A glutamate in a short loop, bordered by a helical surface of mixed polar and hydrophobic side chains, marked the site approached by a nanobody (VHH) on a homeobox domain-containing protein from Zophobas morio.

Target sequence: MWSTPERQTARRVLGNFIKNHTAPSEEECRNILLQEPCLKNRTPLQLKAWAYNQIKNVYYRKGPQQRKRWTTPEKAIVRNVFSNYINQKTYPSSEECRRVLELNPELQGRTVPQIKSFLQHAATKH

Starting nanobody sequence: DVQLQESGGGLVQAGGSLRLSCAASGSVDSFSIMGWWRQAPGKEREFVARIINNHMISLADSVKGRFTISIDSAENTLALQMNRLKPEDTAVYYCFAFDGRVYWGQGTQVTVSS

In silico complex, binder last:
């Protein structure tokens, strides 16, 4: 169980990683642990796992997810970018979905699960 | 494995124009998304423009009407034509491409003097 000082320290030093939805590398975790006495009893793998869980929790806690109809621009982007997946009835990885969300401002507010659900329904129309 | 190299940056007076180019080591037609982000000193990276499958264009509101994005398949480059430049456009401009993975260039400095 992580102590309150440990959690506060981890939030401070990992904040940019969590904000940017990017897990720290093992080397980055080692460097952080060398510089933070409060975390001296932790391993790089423990810090990386903690960061990953915070990244997941930030995704899940972004306000109540409302049912939103897909707009025409949103549909066009997802169909165009992922057309090969739709045609082959396969799915992009979560990482691919995250990159597409980051690279297309029209998809601001969409989530990885929403993209995957959209693609599942688009593939069944064929 | 994919390498992106920006060029065309420099110093220009406000109201002037620059054309940035991004050369790709692989075919530009192999990327489903290409585009540009920028980062001013002390700020987070900011979206500028992207093009999907060589035809679906999006531009940031701050650059609409002034910037144009295009792909030249013959020269195997992505371009950003920047007109009516403002001091606020001063930043390092990064080319990106996506084929399932994201690739970034090293960036080119654009400085707009008043």
């Amino acid at each position: 169980m992580w102590s309150t000082p440990e959690r506060q320290t981890a939030r401070r030093v990992l904040g940019n990683f969590i904000k940017n939805h990017t897990a720290p590398s093992e080397e980055e975790c080692r460097n952080i642990l060398l510089q933070e006495p409060c975390l001296k009893n932790r391993t790089p793998l423990q810090l990386k796992a903690w960061a990953y869980n915070q990244i997941k929790n930030v995704y899940y806690r972004k306000g109540p997810q409302q049912r939103k109809r897909w707009t025409t621009p949103e549909k066009a982007i997802v169909r165009n970018v992922f057309s090969n997946y739709i045609n082959q009835k396969t799915y992009p990885s979560s990482e691919e979905c995250r990159r597409v969300l980051e690279l297309n401002p029209e998809l601001q507010g969409r989530t990885v699960p929403q993209i995957k659900s959209f693609l599942q329904h688009a593939a069944t129309k064929h | 494995d994919v390498q992106l190299q920006e060029s065309g940056g420099g110093l220009v007076q406000a109201g002037g124009s620059l054309r940035l180019s991004c050369a790709a080591s692989g075919s530009v037609d192999s990327f489903s998304i290409m585009g540009w982000w920028r980062q001013a000193p002390g700020k987070e990276r900011e979206f500028v423009a992207r093009i999907i499958n060589n035809h679906m264009i999006s531009l940031a509101d701050s650059v609409k009407g002034r910037f144009t994005i295009s792909i030249d398949s013959a020269e195997n480059t992505l371009a950003l034509q920047m007109n009516r430049l403002k001091p606020e456009d001063t930043a390092v401009y990064y080319c990106f491409a996506f084929d399932g993975r994201v690739y970034w260039g090293q960036g080119t400095q654009v400085t707009v003097s008043s």

Every structure and binding outcome described here came from computation, with no experimental measurement behind it. Residues were numbered sequentially along each chain, without an antibody numbering scheme. Each candidate was built on and compared with the incumbent, the best design up to that point.

The first candidate changed binder isoleucine 52 to leucine and methionine 56 to alanine in CDR2, and predicted affinity stayed level. Leu52 kept target Ile77 but lost Val81, Ala56 gave up target Ala76, Ile77 and Asn80, and binder Asn53 lost its hydrogen bond to the Asn80 backbone. New packing of binder Phe98 against target Val81 may have compensated. The starting design was retained.

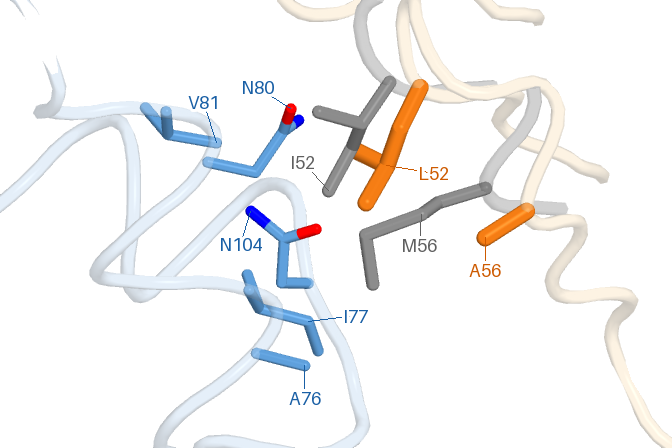
Isoleucine 52 to leucine and methionine 56 to alanine (old side chains gray, new orange) beside target Ala76, Ile77, Asn80 and Val81 (blue). Only one of the repeated predictions is pictured each time, with dashes for its possible hydrogen bonds; the description keeps to bonds found in a majority of the models.

Serine 32 to valine in CDR1, with glycine 100 to glutamine in CDR3, increased predicted affinity. The original residues had only grazed target Val81 and Glu96, respectively, whereas their replacements packed against them. Either could have supplied the benefit, and both were carried forward.

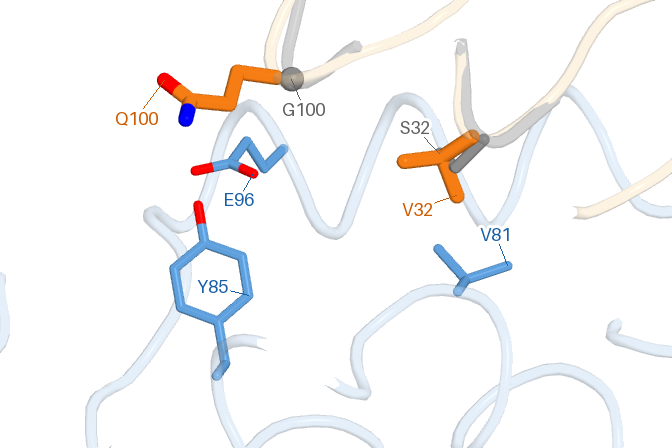
Serine 32 to valine and glycine 100 to glutamine, with target Val81, Tyr85 and Glu96.

Predicted affinity decreased sharply with isoleucine 33 to valine and methionine 56 to isoleucine. The complex could not be modelled reliably. Binder Ile33 had rested on target Val81 and Leu103, and Met56 on Ala76, Ile77 and Asn80, so the shorter replacements may have lacked reach.

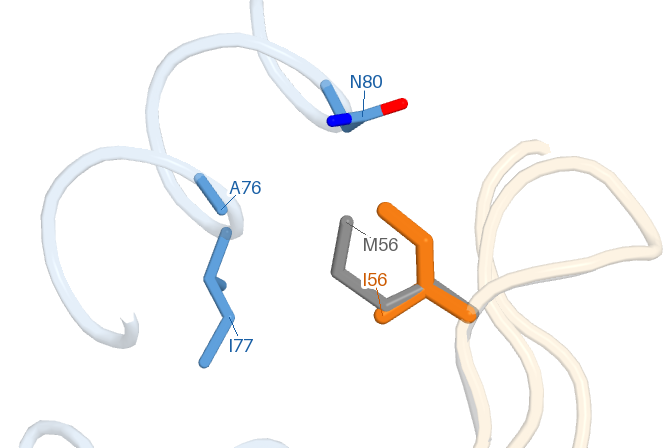
Methionine 56 to isoleucine, overlaid on the earlier pose, near target Ala76, Ile77 and Asn80.

Arginine 50 to glycine with glutamine 100 to tyrosine caused a large decrease in predicted affinity. No dependable pose emerged. Glycine could replace neither the arginine's hydrogen bond to target Asn104 nor its salt bridge with Glu106, the loop glutamate, although the tyrosine may also have contributed.

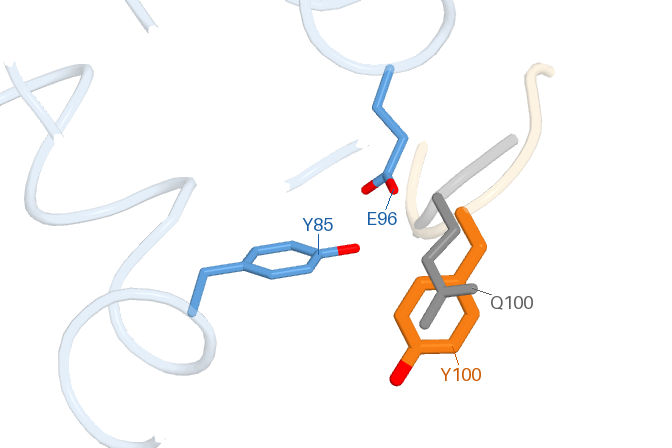
Glutamine 100 to tyrosine, overlaid on the earlier pose, near target Tyr85 and Glu96.

A candidate combining arginine 50 to methionine, phenylalanine 96 to tyrosine and phenylalanine 98 to tryptophan showed greatly decreased predicted affinity. It removed the charge facing target Glu106 and enlarged both rings lying on target Leu103. Its placement was uncertain, and these effects could not be separated.

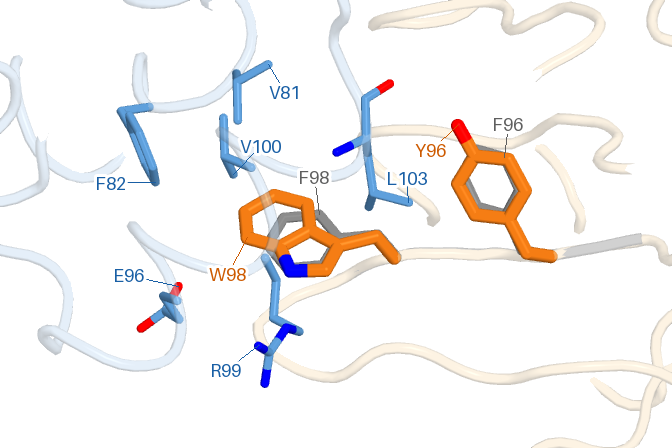
Phenylalanine 96 to tyrosine and phenylalanine 98 to tryptophan, overlaid on the earlier pose, near target Arg99, Val100 and Leu103.

On its own, phenylalanine 98 to leucine decreased predicted affinity steeply. The ring had covered target Arg99, Val100 and Leu103, and without it no convincing complex was found. Hydrophobicity alone thus seemed insufficient, and the broad aromatic face probably mattered.

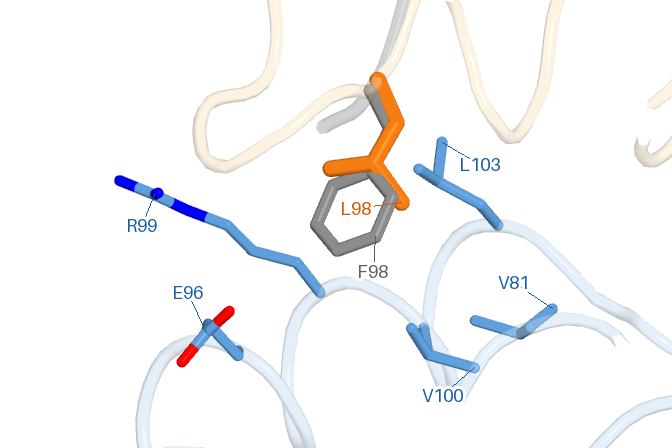
Phenylalanine 98 to leucine, with target Arg99, Val100 and Leu103.

Methionine 56 to isoleucine with phenylalanine 98 to aspartate also brought a large decrease in predicted affinity. The binding mode was unresolved. A carboxylate would probably suit target Val100 and Leu103 poorly, but the accompanying mutation could have shared responsibility.

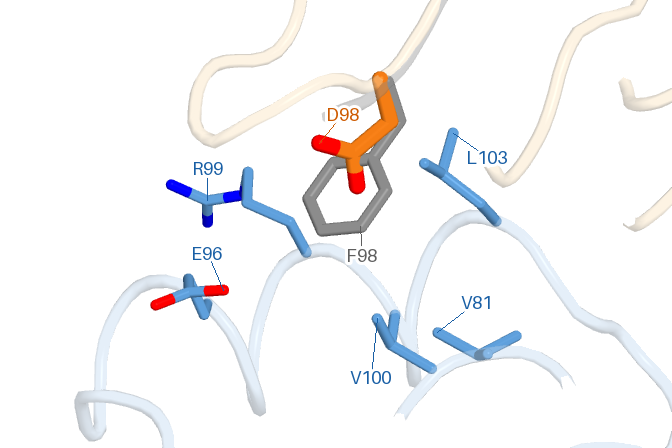
Phenylalanine 98 to aspartate, overlaid on the earlier pose, near target Glu96, Arg99, Val100 and Leu103.

With valine 32 to asparagine and glutamine 100 to glycine, predicted affinity decreased. Contact with target Val81 and Glu96 became marginal again, supporting the value of packing by this pair without distinguishing between them.

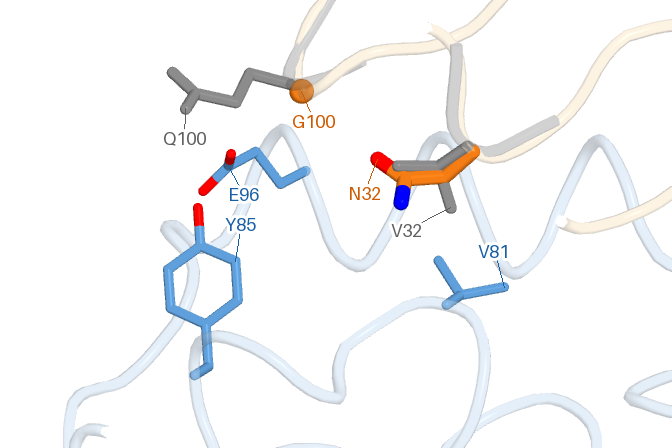
Valine 32 to asparagine and glutamine 100 to glycine, with target Val81 and Glu96.

The single mutation serine 58 to phenylalanine increased predicted affinity and entered the incumbent. It traded a hydrogen bond to target Glu106 for packing against both Ile77 and Glu106, suggesting that covering this surface was worth more than the hydroxyl. Binder Arg50, Phe98 and Val102 gained packing with target Asn104, Glu96 and Leu103, respectively, while binder Ile33 lost Leu103 and Met56 lost Ile77.

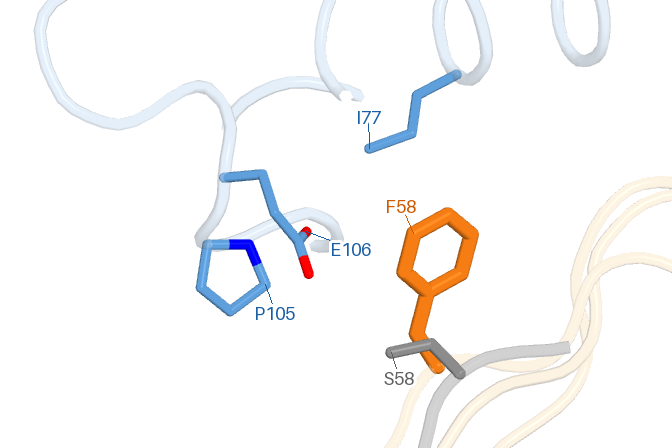
Serine 58 to phenylalanine, with target Ile77, Pro105 and Glu106.

Phenylalanine 96 to methionine and valine 102 to aspartate gave a further increase in predicted affinity, and both were kept. Met96 still lay against target Leu103. Asp102 exchanged packing on target Arg99 and Leu103 for a salt bridge with Arg99, which binder Phe98 no longer packed against. Charge pairing was a plausible cause, though it was not isolated.

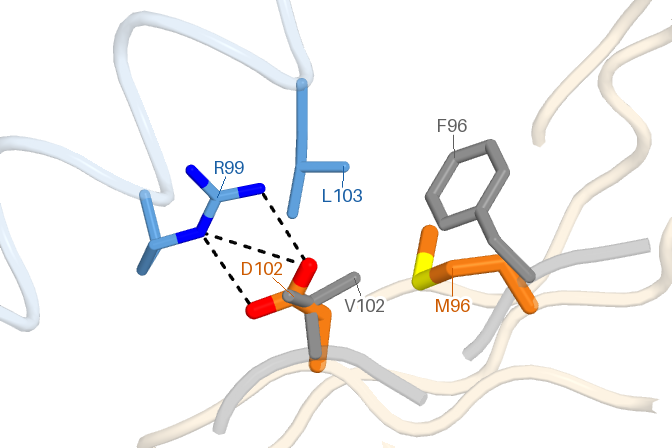
Phenylalanine 96 to methionine and valine 102 to aspartate, with target Arg99 and Leu103.

Changing glutamine 100 to glycine and aspartate 102 to threonine greatly decreased predicted affinity. Packing on target Glu96 faded, and Thr102 touched target Leu103 instead of pairing with Arg99. Binder Ile33 and Phe98 regained Leu103 and Arg99, respectively, which apparently did not offset those losses.

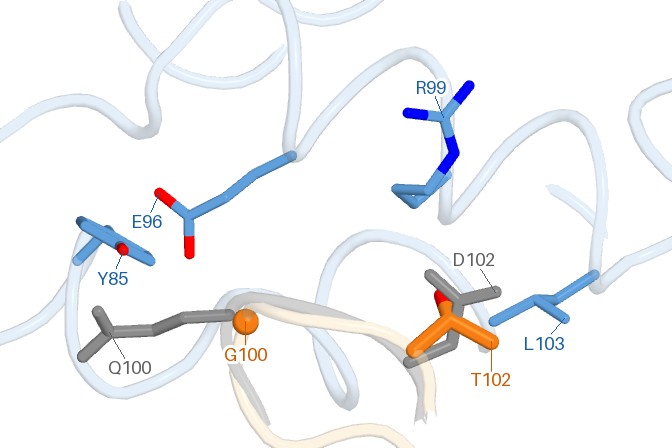
Glutamine 100 to glycine and aspartate 102 to threonine, with target Glu96, Arg99 and Leu103.

For isoleucine 52 to glycine with asparagine 53 to glutamine, the result was a steep decrease in predicted affinity. No trustworthy pose was obtained. Glycine removed the side chain then covering target Ile77, Asn80 and Val81, and the longer glutamine may have disturbed the hydrogen bond to the Asn80 backbone.

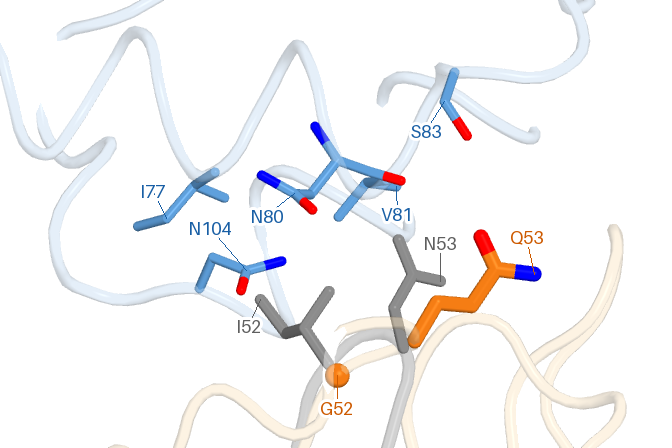
Isoleucine 52 to glycine and asparagine 53 to glutamine, overlaid on the earlier pose, near target Ile77, Asn80 and Val81.

Valine 32 to alanine and arginine 50 to histidine sharply decreased predicted affinity. Ala32 still met target Val81. His50 packed against target Asn104 and hydrogen-bonded to Glu106, but the salt bridge and the Asn104 hydrogen bond disappeared. A shorter, mostly neutral histidine seemed a poor substitute for arginine.

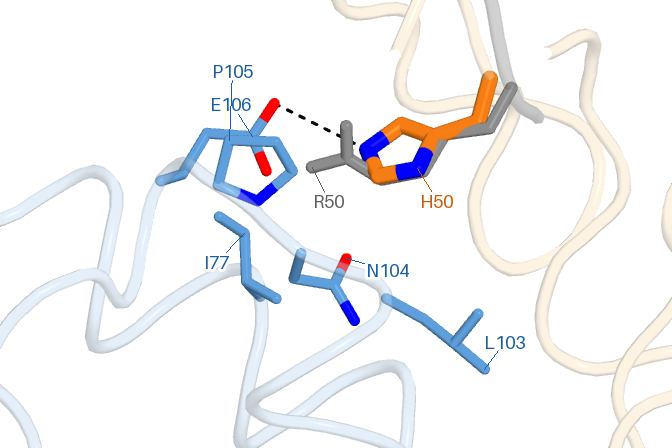
Arginine 50 to histidine, with target Asn104, Pro105 and Glu106.

The next candidate changed aspartate 29 to serine, asparagine 53 to arginine and histidine 55 to tyrosine, and predicted affinity increased. Arg53 kept the hydrogen bond to the target Asn80 backbone, packed against that residue, and added bonds to the Val81 backbone and Ser83. Tyr55 hydrogen-bonded to Asn80, which histidine had only brushed. Position 29 made no persistent contact either way, so the wider polar network was the likelier explanation. All three mutations were carried forward.

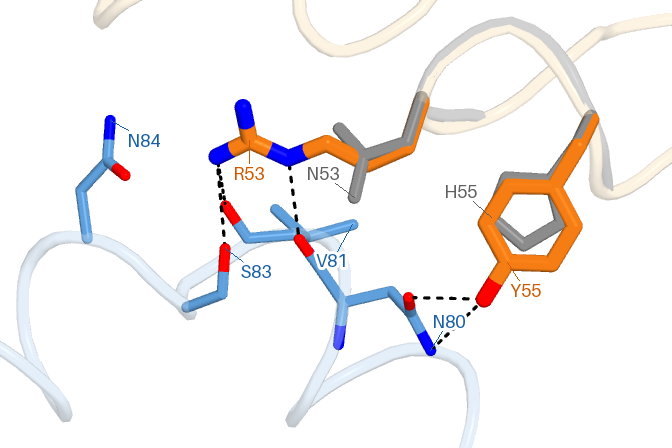
Asparagine 53 to arginine and histidine 55 to tyrosine, with target Asn80, Val81 and Ser83.

Together, isoleucine 52 to phenylalanine, tyrosine 55 to glutamine and methionine 56 to asparagine produced a large decrease in predicted affinity. Phe52 and binder Asn54 gained contact with target Asn80, but positions 55 and 56 disengaged, and Arg53 lost its packing and backbone hydrogen bonds. The new contacts appeared unable to replace that network.

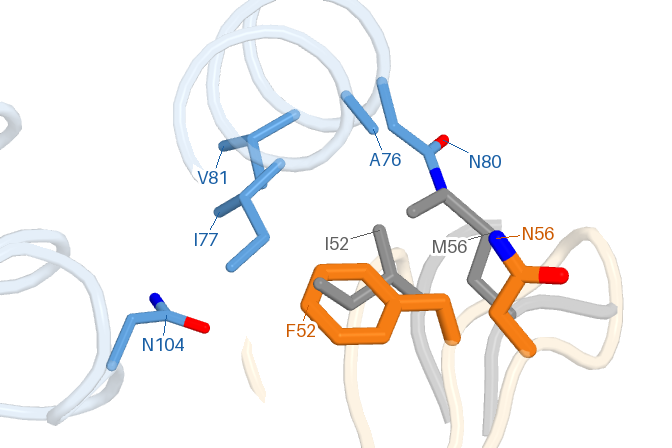
Isoleucine 52 to phenylalanine and methionine 56 to asparagine, with target Ala76, Ile77, Asn80 and Val81.

After arginine 50 to glutamine and phenylalanine 58 to methionine, predicted affinity decreased greatly. Neither new residue held a stable contact, the nanobody shifted on the target, and binder Arg53 lost target Ser83. Both original side chains had engaged target Glu106 and may have helped fix the orientation.

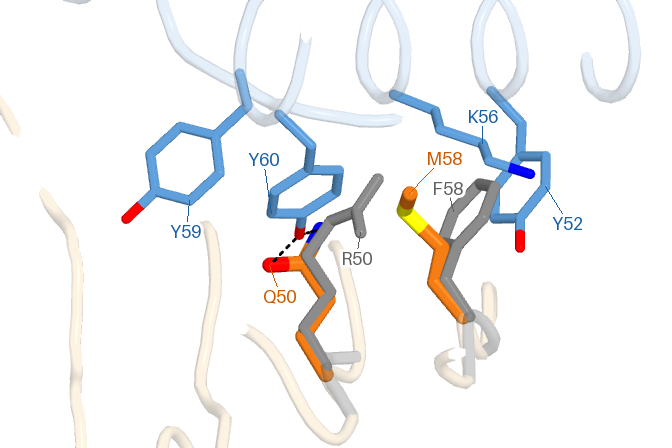
Arginine 50 to glutamine and phenylalanine 58 to methionine, with the old binder overlaid on the new pose, near target Tyr52, Lys56, Tyr59 and Tyr60.

Glutamine 100 to glycine with aspartate 102 to valine decreased predicted affinity. Gly100 scarcely reached target Glu96, and Val102 offered target Arg99 packing in place of a salt bridge. The result was again consistent with a preference for a negative charge, although both mutations could have contributed.

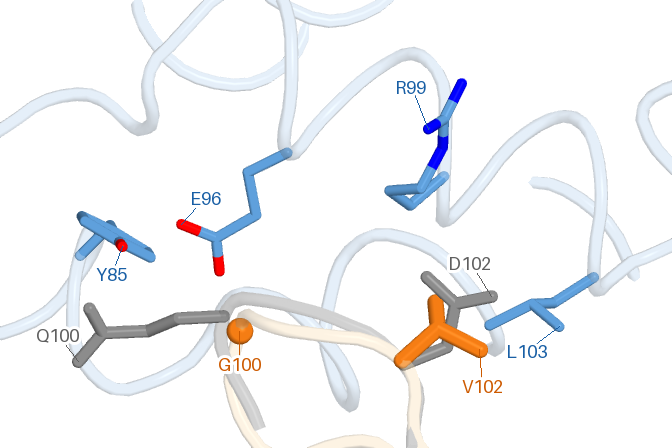
Glutamine 100 to glycine and aspartate 102 to valine, with target Glu96 and Arg99.

Methionine 96 to valine left predicted affinity essentially unchanged. Valine made only glancing contact with target Leu103, suggesting that close packing from this position mattered little. The incumbent kept Met96.

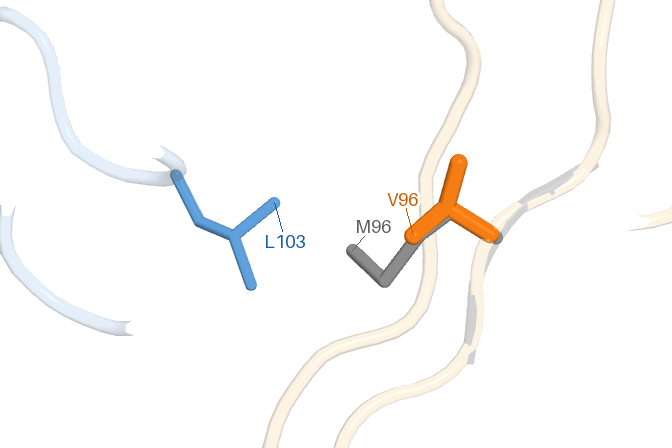
Methionine 96 to valine, with target Leu103.

The best design overall carried Ser29, Val32, Arg53, Tyr55, Phe58, Met96, Gln100 and Asp102. Its interface was modelled with confidence, and its predicted affinity was far above that of the start.

Final nanobody sequence: DVQLQESGGGLVQAGGSLRLSCAASGSVSSFVIMGWWRQAPGKEREFVARIIRNYMIFLADSVKGRFTISIDSAENTLALQMNRLKPEDTAVYYCMAFDQRDYWGQGTQVTVSS

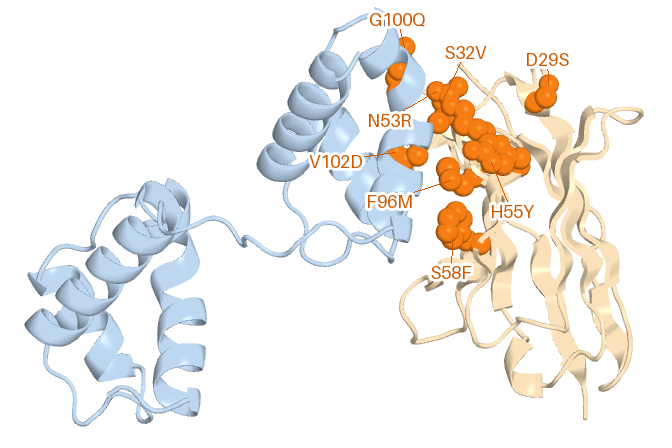
The whole final complex, with the target pale blue, the binder pale orange and side chains differing from the start as orange spheres.

The predictions favored a binder that covered the target's hydrophobic surface and matched the charges beside it. Binder Phe98 supplied an aromatic face for target Val100 and Leu103, Phe58 another for Ile77 and Glu106, and binder Val32, Ile33 and Ile52 provided aliphatic packing around target Val81. The preferred charge partners were binder Arg50 for target Glu106 and binder Asp102 for target Arg99. Long hydrogen-bonding side chains at binder positions 53 and 55 suited the region around target Asn80, while binder Met56 reached Ala76 and Gln100 lay against Glu96.

Binder position 96 appeared tolerant of different hydrophobic residues. The predictions disfavored every candidate that replaced Arg50 or Phe98, as well as those that introduced glycine at 52 or 100 or removed the charge at 102. Among these preferences, only the phenylalanines at 58 and 98 rested on single mutations, and the rest were inferred from combinations.